# Redesigning a nanobody loop by loop against an anti-sigma factor antagonist

Our target today is an anti-sigma factor antagonist from bacteria, a member of a protein family that helps control which genes are switched on. The chain we work with, possibly one domain of the full protein, reads: MQQITTGDFQVIDNCLMIRLPEEIDHHGAGIICENADKYLLREDVGNVVFDFENTRFMDSSGIGLIMGRYRKISCFGGRVYAIHVDRQIQKIFRLSGLNKIVEVLES

The binder is a nanobody, a single antibody domain of 122 residues. Its starting sequence is: QVQLVESGGGVVQAGGSLRLSCAASGSLSSMNRVAWYRQAPGNVRRLVAAINPRTDETNYEDSVRGRFTISRDNAENTVSLQMNSLKPEDTAIYYCNVRVQRPGTPFLDNSWGQGTQVTVSS

Here is the predicted structure of the unmutated complex.
Amino acid sequence: MQQITTGDFQVIDNCLMIRLPEEIDHHGAGIICENADKYLLREDVGNVVFDFENTRFMDSSGIGLIMGRYRKISCFGGRVYAIHVDRQIQKIFRLSGLNKIVEVLES
Amino acid sequence: QVQLVESGGGVVQAGGSLRLSCAASGSLSSMNRVAWYRQAPGNVRRLVAAINPRTDETNYEDSVRGRFTISRDNAENTVSLQMNSLKPEDTAIYYCNVRVQRPGTPFLDNSWGQGTQVTVSS
């Protein structure tokens, strides 16, 4: 059983929690998008949290994953959050413009 | 806690129209989502229509699309559901719902009204 496919997604109080893998590349981002979108079709999801606790690397595919989920939920008043964001990921947020649409929370 | 009061339910013949209204104690423009749900006898409560009160973007269940319209009036602090071309299958208790951000968290709190009965006779 692969760890990436178990415990990655959880809904708590209308918030979809997504635990991201160590590296987010094109293939992994696609799988995460497909799975996340199944939850976003459910009426009980309003906000999304991306958890970077295990994440070491994220390329443009990861940026697109986050941006795409923002576009999907913002039209219904939803917001996107990030937790466990270290200095390196914060720099990627700033350079990519994700800091303008993602709220970083202390966890 | 947001207080919600629904009105406008009643009995109508198939093909008729009704307009439901929901008055809220809190400012609608500060809420994440305002919605109408319905519950037919023996069924779970299901989403009918939703609106983002800051952008006016809407979403509808497929079975009501084109017949029902959700709208808001910030001056009156109300949300309405215009129901046209009503069918016996639309018979249910209709509930107003709001989602409000729990301060300092990504979590949402739901508040519900008491419901208003809509009965569509054939």
């Amino acid at each position: 059983m692969q760890q990436i496919t178990t415990g990655d997604f959880q809904v708590i109080d209308n918030c979809l929690m997504i635990r991201l893998p160590e590296e987010i590349d094109h293939h992994g981002a696609g799988i995460i998008c497909e799975n996340a979108d199944k939850y976003l079709l459910r009426e009980d999801v309003g906000n999304v949290v991306f958890d970077f606790e295990n994440t070491r690397f994220m390329d443009s595919s990861g940026i697109g994953l986050i941006m795409g989920r923002y576009r999907k939920i913002s039209c219904f008043g939803g917001r996107v959050y990030a937790i466990h964001v270290d200095r390196q990921i914060q720099k990627i947020f700033r350079l990519s413009g994700l800091n303008k649409i993602v709220e970083v929370l202390e966890s | 806690q947001v207080q919600l009061v629904e009105s406008g339910g009643g009995v109508v013949q198939a093909g008729g129209s009704l307009r439901l209204s929901c008055a809220a104690s809190g400012s609608l423009s500060s809420m994440n989502r305002v919605a109408w749900y319905r519950q037919a006898p023996g069924n779970v409560r299901r989403l009918v229509a939703a609106i983002n009160p800051r952008t006016d973007e809407t979403n509808y269940e497929d079975s009501v699309r084109g017949r029902f319209t959700i709208s808001r009036d910030n001056a009156e602090n109300t949300v309405s559901l215009q129901m046209n071309s009503l069918k016996p299958e639309d018979t249910a208790i209709y509930y107003c719902n709001v989602r409000v951000q729990r301060p300092g968290t990504p979590f949402l709190d739901n508040s519900w009204g008491q419901g208003t009965q809509v009965t569509v006779s054939s």

Residues in both chains are numbered sequentially from the first one shown. Everything you hear about structure and binding comes from computation; nothing here has been measured in a laboratory.

Now, the site. The starting nanobody leans mostly on its third loop, CDR3. In the model, that loop lies along target strand residues Ile12, Cys15, Asn47, Val49 and Tyr81, and the neighboring loop residues Asp13 and Asn14. CDR2 reaches target residues Cys75 and Phe76, and framework residue Leu47 rests on target Glu43. So the surface is mixed: greasy patches, polar asparagines, and acidic residues at the edge. Each variant is compared with the best design so far, which I'll call the template.

## R99L

The R99L change is predicted to hurt binding, and by a large margin. Binder position 99 sits in CDR3, where the template's Arg99 side chain hydrogen-bonds to the backbone of target Glu43. With leucine, the model gives no placement we can trust, so the new contacts are unknown. A likely reason is that leucine has neither the charge nor the hydrogen-bonding ability of arginine. The template stays as it was.

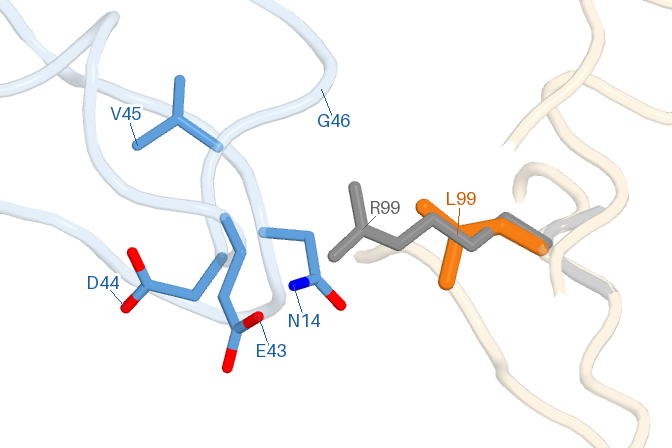
R99L in close-up, laid onto the earlier design's pose, with the old side chain gray, the new one orange, and target residues Asn14, Glu43, Asp44, Val45 and Gly46 blue. In every panel, a dashed line is a polar contact in that particular model; a bond that most other predictions lack is treated as absent in the text.

## T105V

Model output for T105V: strongly impaired predicted binding to the target. Thr105, also in CDR3, makes only glancing contact with target Tyr81. Valine is nearly the same size but lacks the hydroxyl group, and that lost polarity may matter. Still, such a light contact doesn't really explain so large a drop, and the variant's own pose is unreliable. We keep the template.

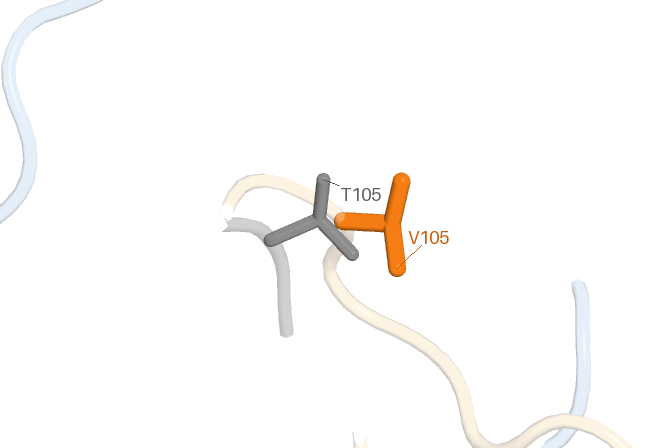
T105V in close-up, laid onto the earlier design's pose, with no target residue close enough to be drawn.

## V100R + L108F

Entry for the V100R + L108F variant. Verdict: a much improved binder, by prediction. Both positions are in CDR3. Residue 100 has no steady target contact before or after. Residue 108 keeps its backbone pairing with target Asp13 and its packing on Asn14, Gly46 and Asn47. Elsewhere, binder Tyr37 gains a hydrogen bond to target Asp44, while Glu57 lets go of Cys75. Phenylalanine's broader aromatic face may cover this patch better than leucine, but the two replacements arrive together, so neither earns the credit alone. Both go into the template.

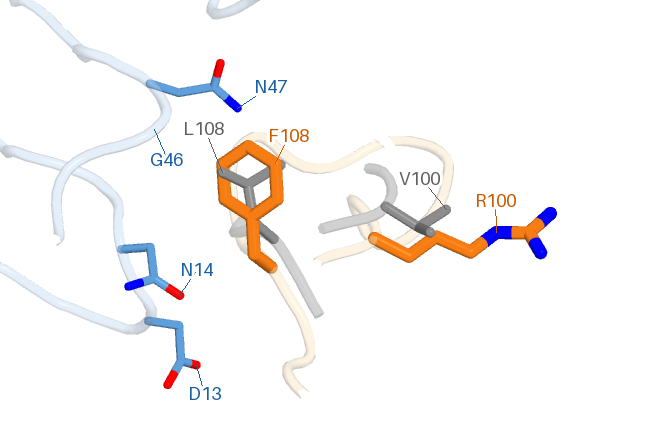
V100R and L108F in close-up, with target residues Asp13, Asn14, Gly46 and Asn47.

## Q101G + F108W

The Q101G + F108W change is predicted to hurt binding badly. In the template, Gln101 hydrogen-bonds to target Asn47 and Tyr81, and Phe108 packs on Asn14, Gly46 and Asn47. The model can't place the variant with confidence. Glycine has no side chain to replace glutamine's polar contacts, which probably costs something, but the pair can't be separated. Neither replacement is kept.

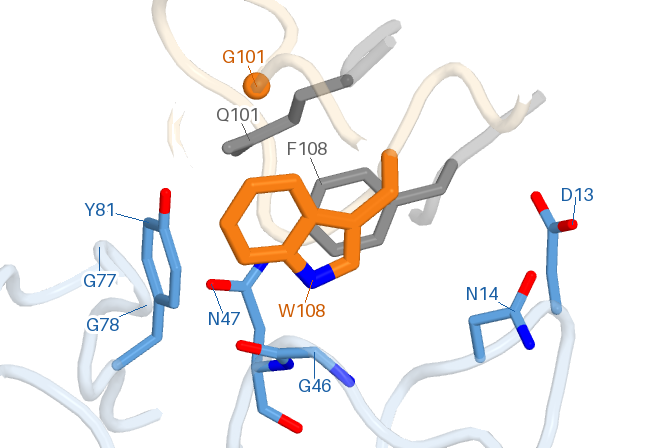
Q101G and F108W in close-up, with target residues including Asp13, Asn14, Gly46, Asn47 and Tyr81.

## Q101W + N110R

Model output for Q101W + N110R: heavily impaired predicted binding. Again Gln101 gives up its links to target Asn47 and Tyr81, this time to a bulky tryptophan. Near the end of CDR3, Asn110 gives up a hydrogen bond to target Asn14. No dependable pose emerges. Tryptophan's size and mostly nonpolar character may suit this polar spot poorly, though arginine at 110 could be equally to blame. The template is unchanged.

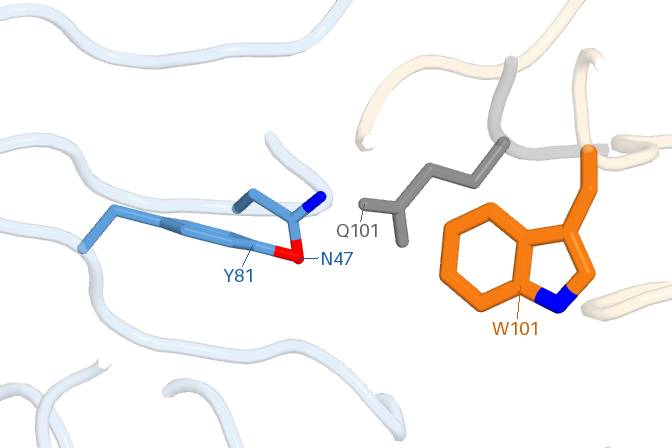
Q101W in close-up, laid onto the earlier design's pose, with target residues Asn47 and Tyr81.

## T105S + F108G

Entry for the T105S + F108G variant. Verdict: a far poorer binder, as modelled. Ser105 still just grazes target Tyr81. Gly108 keeps the backbone pairing with Asp13 but loses all the packing on Asn14, Gly46 and Asn47. The whole pose shifts: binder Arg45 gains a salt bridge with target Glu43, and Tyr37 loses Asp44. The missing ring is the likeliest cost, and the new contacts don't appear to repay it. The template carries on.

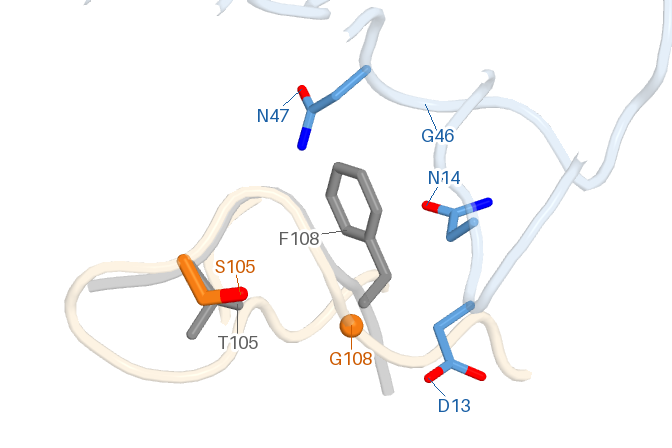
T105S and F108G in close-up, with target residues Asp13, Asn14, Gly46 and Asn47.

## F108I

The F108I change, made alone, is predicted to hurt binding severely. Here position 108 is isolated. Phenylalanine packs on target Asn14, Gly46 and Asn47; with isoleucine, the model loses its grip on the pose. Isoleucine is greasy too, so greasiness alone doesn't seem to be enough, and the flat aromatic ring may be what counts. Phe108 remains.

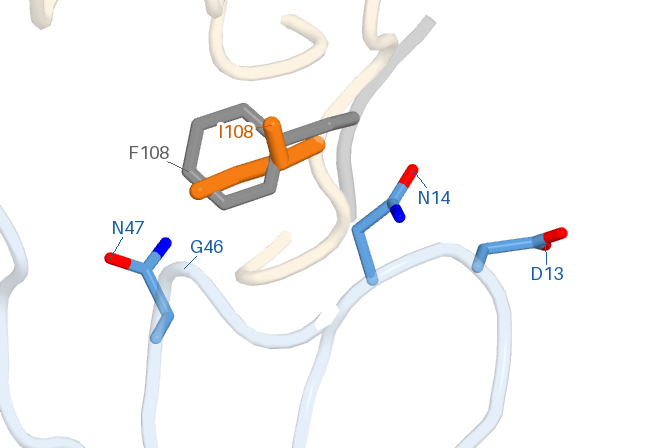
F108I in close-up, with target residues Asp13, Asn14, Gly46 and Asn47.

## F107Y + F108N

Model output for F107Y + F108N: greatly impaired predicted binding. Tyr107 still packs on target Ile12, Asp13 and Cys15 but drops Met17. Asn108 keeps its backbone pairing with Asp13, yet packs only on Asn14. Nearby, Gln101 loses its hydrogen bond to Asn47. Swapping a ring for a small polar side chain at 108 probably hurts; what the extra hydroxyl at 107 does can't be told apart. Both are dropped.

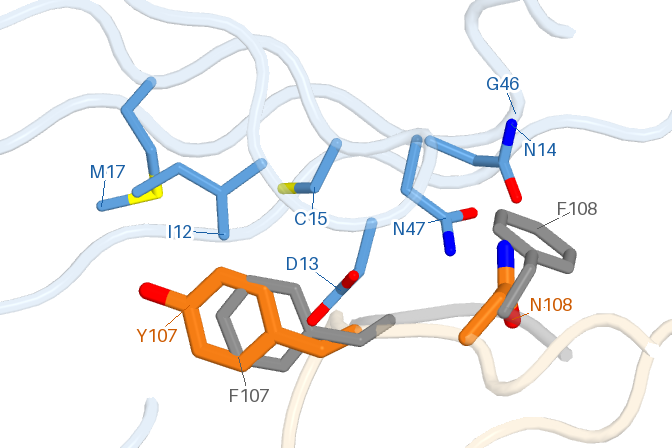
F107Y and F108N in close-up, with target residues including Ile12, Asp13, Asn14, Cys15 and Met17.

## N52L

Entry for the N52L variant. Verdict: an improved binder, by a clear predicted step. We move to CDR2, where Asn52 has no steady contact with the target. Leucine now packs on target Phe76. This is a single replacement, so the gain belongs to it, and the simplest inference is that one greasy side chain has found another. Leu52 joins the template.

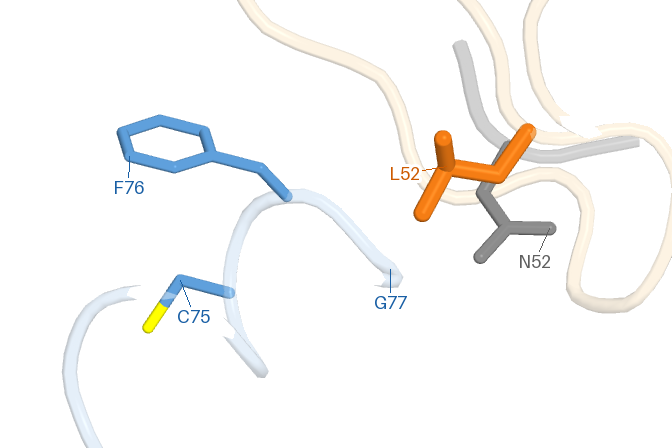
N52L in close-up, with target residues Cys75, Phe76 and Gly77.

## R99Y

The R99Y change is predicted to hurt binding greatly. In the current template, Arg99 packs on target Asn14 and forms a salt bridge with Asp44. With tyrosine, there's no pose to rely on. Tyrosine can hydrogen-bond, but it carries no positive charge to meet the acidic aspartate, which is a plausible reason for the loss. Arg99 stays.

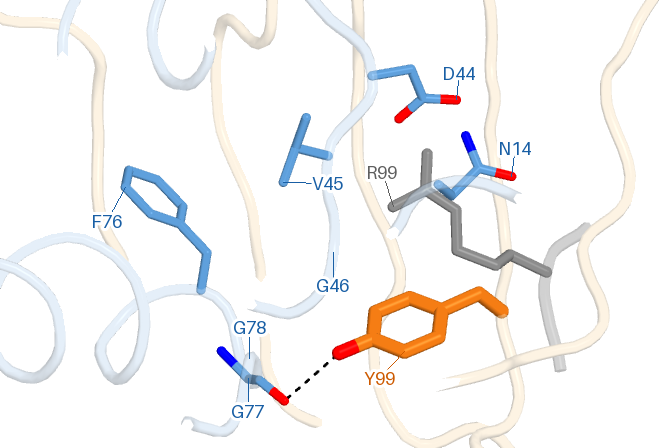
R99Y in close-up, with target residues including Asn14, Asp44, Val45, Gly46 and Phe76.

## P53V + N110S

Model output for P53V + N110S: clearly improved predicted binding. Position 53, in CDR2, has no steady target contact with either residue. At 110, a hydrogen bond to target Asn14 gives way to one with Asp44. The pose shifts as well. Binder framework residue Val44 now packs on target Arg42 and Glu43, and Arg45 pairs backbone to backbone with Glu43. In exchange, Arg33 and Tyr37 lose their links to Asp44, and Arg99 stops packing on Asn14. The added framework contacts may outweigh those losses, but we can't divide the credit. Both replacements are carried forward.

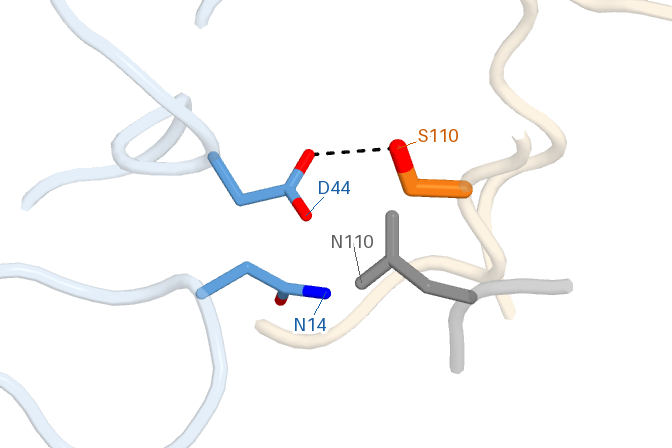
N110S in close-up, with target residues Asn14 and Asp44.

## R99H

Entry for the R99H variant. Verdict: a much impaired binder, as predicted. In the shifted pose, Arg99 only brushes target Glu43, Asp44, Val45 and Gly46; His99 has no steady contact at all. Arg102 gains a salt bridge with Asp13, but the framework loses ground: Val44 and Arg45 both give up contacts with Glu43. Histidine is shorter and usually less charged than arginine, which may weaken its pull toward this acidic edge. The template holds.

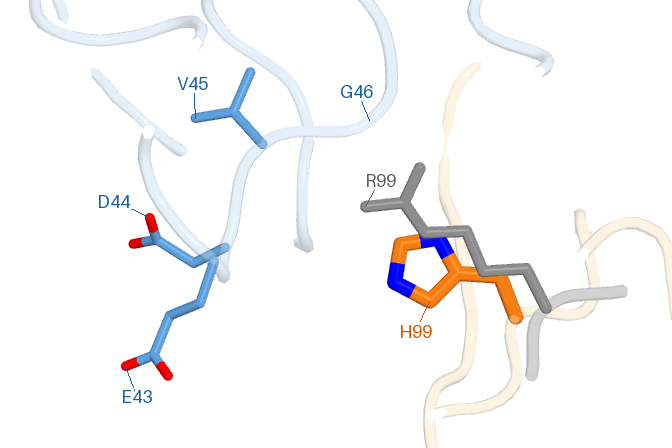
R99H in close-up, with target residues Glu43, Asp44, Val45 and Gly46.

## G104M + F108W

The G104M + F108W change is predicted to hurt binding, plainly though not drastically. Met104 loses a faint touch on target Leu105. Trp108 keeps its backbone hydrogen bond to Asn14, and trades packing on Asn47 for packing on Asp44 and Val45. Tyr37 and Arg99 even gain hydrogen bonds to the target's backbone. On paper that looks like a fair exchange, so the contacts don't explain the result. Neither replacement is adopted.

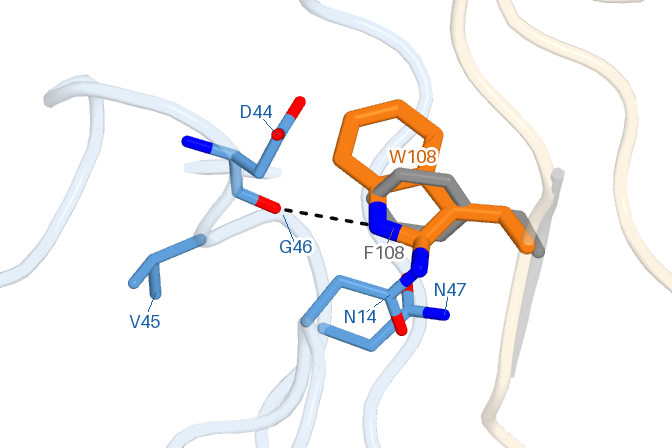
F108W in close-up, with target residues Asn14, Asp44, Val45, Gly46 and Asn47.

## F107N

Model output for F107N: severely impaired predicted binding. Phe107 packs on target Ile12, Asp13 and Cys15. Asn107 merely skims Asp13 and Asn14. Since this is a single replacement, we can pin the loss on position 107, and the likely reason is that a small polar side chain can't fill in for an aromatic ring beside Ile12. Phe107 stays.

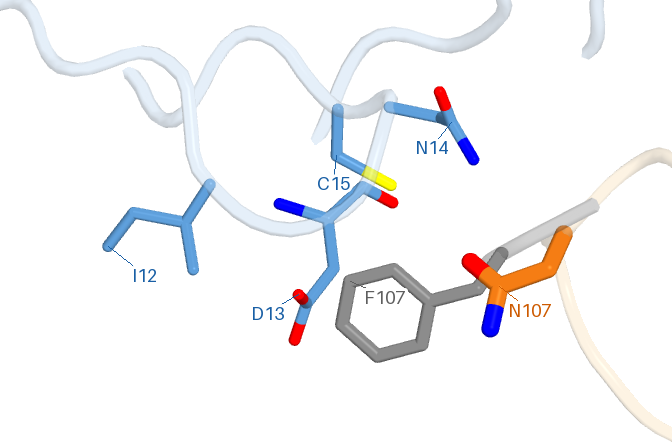
F107N in close-up, with target residues Ile12, Asp13, Asn14 and Cys15.

## T105L

Entry for the T105L variant. Verdict: a far weaker binder, by prediction. In this template, Thr105 makes a backbone hydrogen bond to target Tyr81, and leucine loses it. Framework residues Val44 and Arg45 also lose their contacts with Arg42 and Glu43, while Arg102 picks up a salt bridge with Asp13. Like valine earlier, leucine lacks threonine's hydroxyl, so a polar side chain may be preferred here. Thr105 is retained.

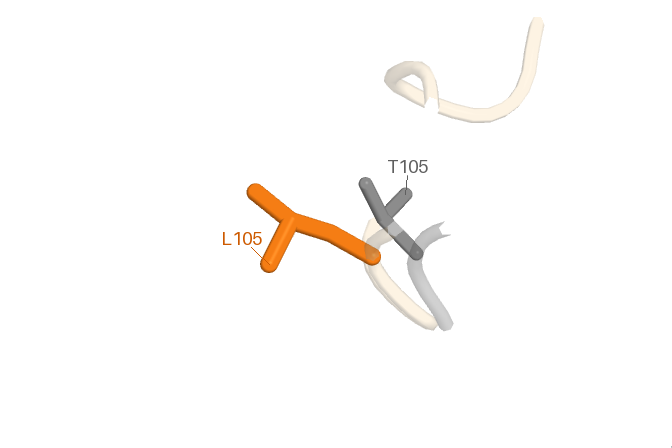
T105L in close-up, with no target residue close enough to be drawn.

## L52G + N97F

The L52G + N97F change is predicted to hurt binding by a wide margin. Gly52 loses the packing on target Phe76. Phe97, in CDR3, packs on Asp44, where asparagine barely reached. The pose shifts, Arg99 regains its salt bridge with Asp44, and the framework contacts of Val44 and Arg45 disappear. Removing the greasy side chain at 52 is a reasonable suspect, but Phe97 shares the blame. The template is untouched.

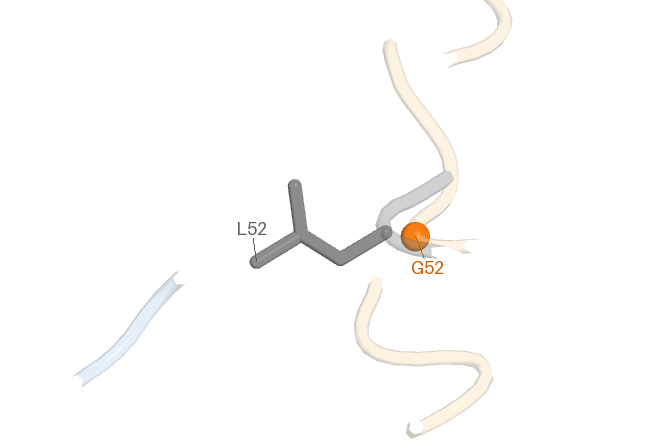
L52G in close-up, with the old binder laid onto the new pose and no target residue close enough to be drawn.

## P106F

Model output for P106F: profoundly impaired predicted binding. Pro106 packs on target Val49, Tyr81 and Leu105, and its backbone hydrogen-bonds to Asn47. With phenylalanine, the model offers no trustworthy pose. Both side chains are nonpolar, so size is the likelier problem: the larger ring may not fit where compact proline does. Pro106 remains.

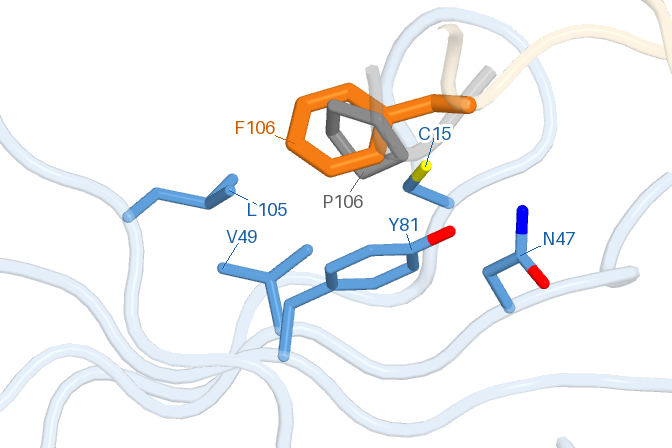
P106F in close-up, with target residues Cys15, Asn47, Val49, Tyr81 and Leu105.

## L52R + S110H

Entry for the L52R + S110H variant. Verdict: a badly impaired binder, as computed. Leu52 gives up its packing on target Phe76, and Ser110 its hydrogen bond to Asp44. The variant's pose can't be trusted. A charged arginine is probably a poor stand-in for leucine against Phe76, but histidine at 110 changes at the same time. Both are set aside.

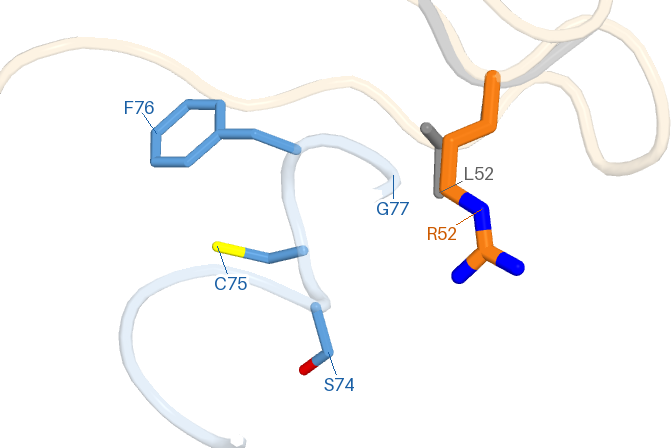
L52R in close-up, laid onto the earlier design's pose, with target residues Ser74, Cys75, Phe76 and Gly77.

## The design we end with

The overall best is therefore the template that came out of P53V + N110S. It carries five replacements relative to the start: N52L, P53V, V100R, L108F and N110S. It is predicted to bind far better than the starting nanobody, and the model is confident of its interface. The sequence is: QVQLVESGGGVVQAGGSLRLSCAASGSLSSMNRVAWYRQAPGNVRRLVAAILVRTDETNYEDSVRGRFTISRDNAENTVSLQMNSLKPEDTAIYYCNVRRQRPGTPFFDSSWGQGTQVTVSS

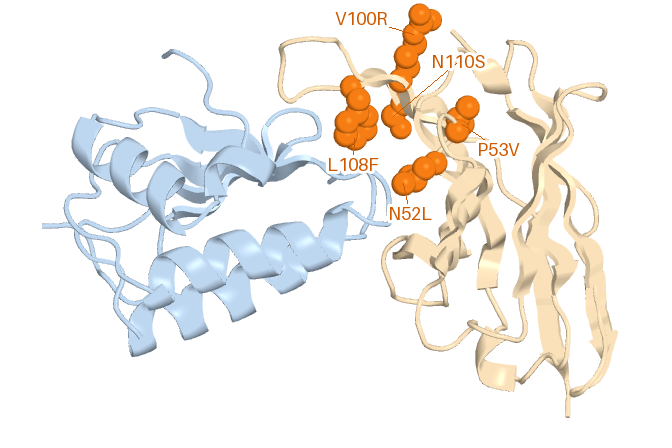
The whole final complex, with the target pale blue, the binder pale orange, and the side chains that differ from the start shown as orange spheres.

## What this target wants from a binder

The predictions favor a CDR3 that puts aromatic rings at 107 and 108. Phe107 covers target Ile12, Asp13 and Cys15, and asparagine fails there on its own. Phe108 covers Asn14, Gly46 and Asn47; isoleucine fares far worse alone, and glycine, asparagine and tryptophan all lose in company with other edits.

Next to them, keep proline at 106, against Val49, Tyr81 and Leu105, and threonine at 105, where valine and leucine both lose. Glutamine at 101 suits polar Asn47 and Tyr81, although its replacements were only seen in pairs.

At 99, favor arginine near the acidic Glu43 and Asp44. Leucine, tyrosine and histidine all fall well short, even though arginine's direct contact is slight in the final pose.

In CDR2, a greasy leucine at 52 meets Phe76; avoid glycine or arginine there, with the caution that both came with a second change. Serine at 110 reaches Asp44, but its benefit can't be separated from P53V, just as the benefit of Phe108 over leucine can't be separated from V100R.

Finally, protect the framework edge. Binder residues Val44, Arg45, Arg46, Leu47 and Trp112 rest along target residues Leu41 to Asp44, and several losing variants loosen that edge from a distance. So when you judge a replacement, look beyond its own side chain, and ask whether the rest of the nanobody stays where it was.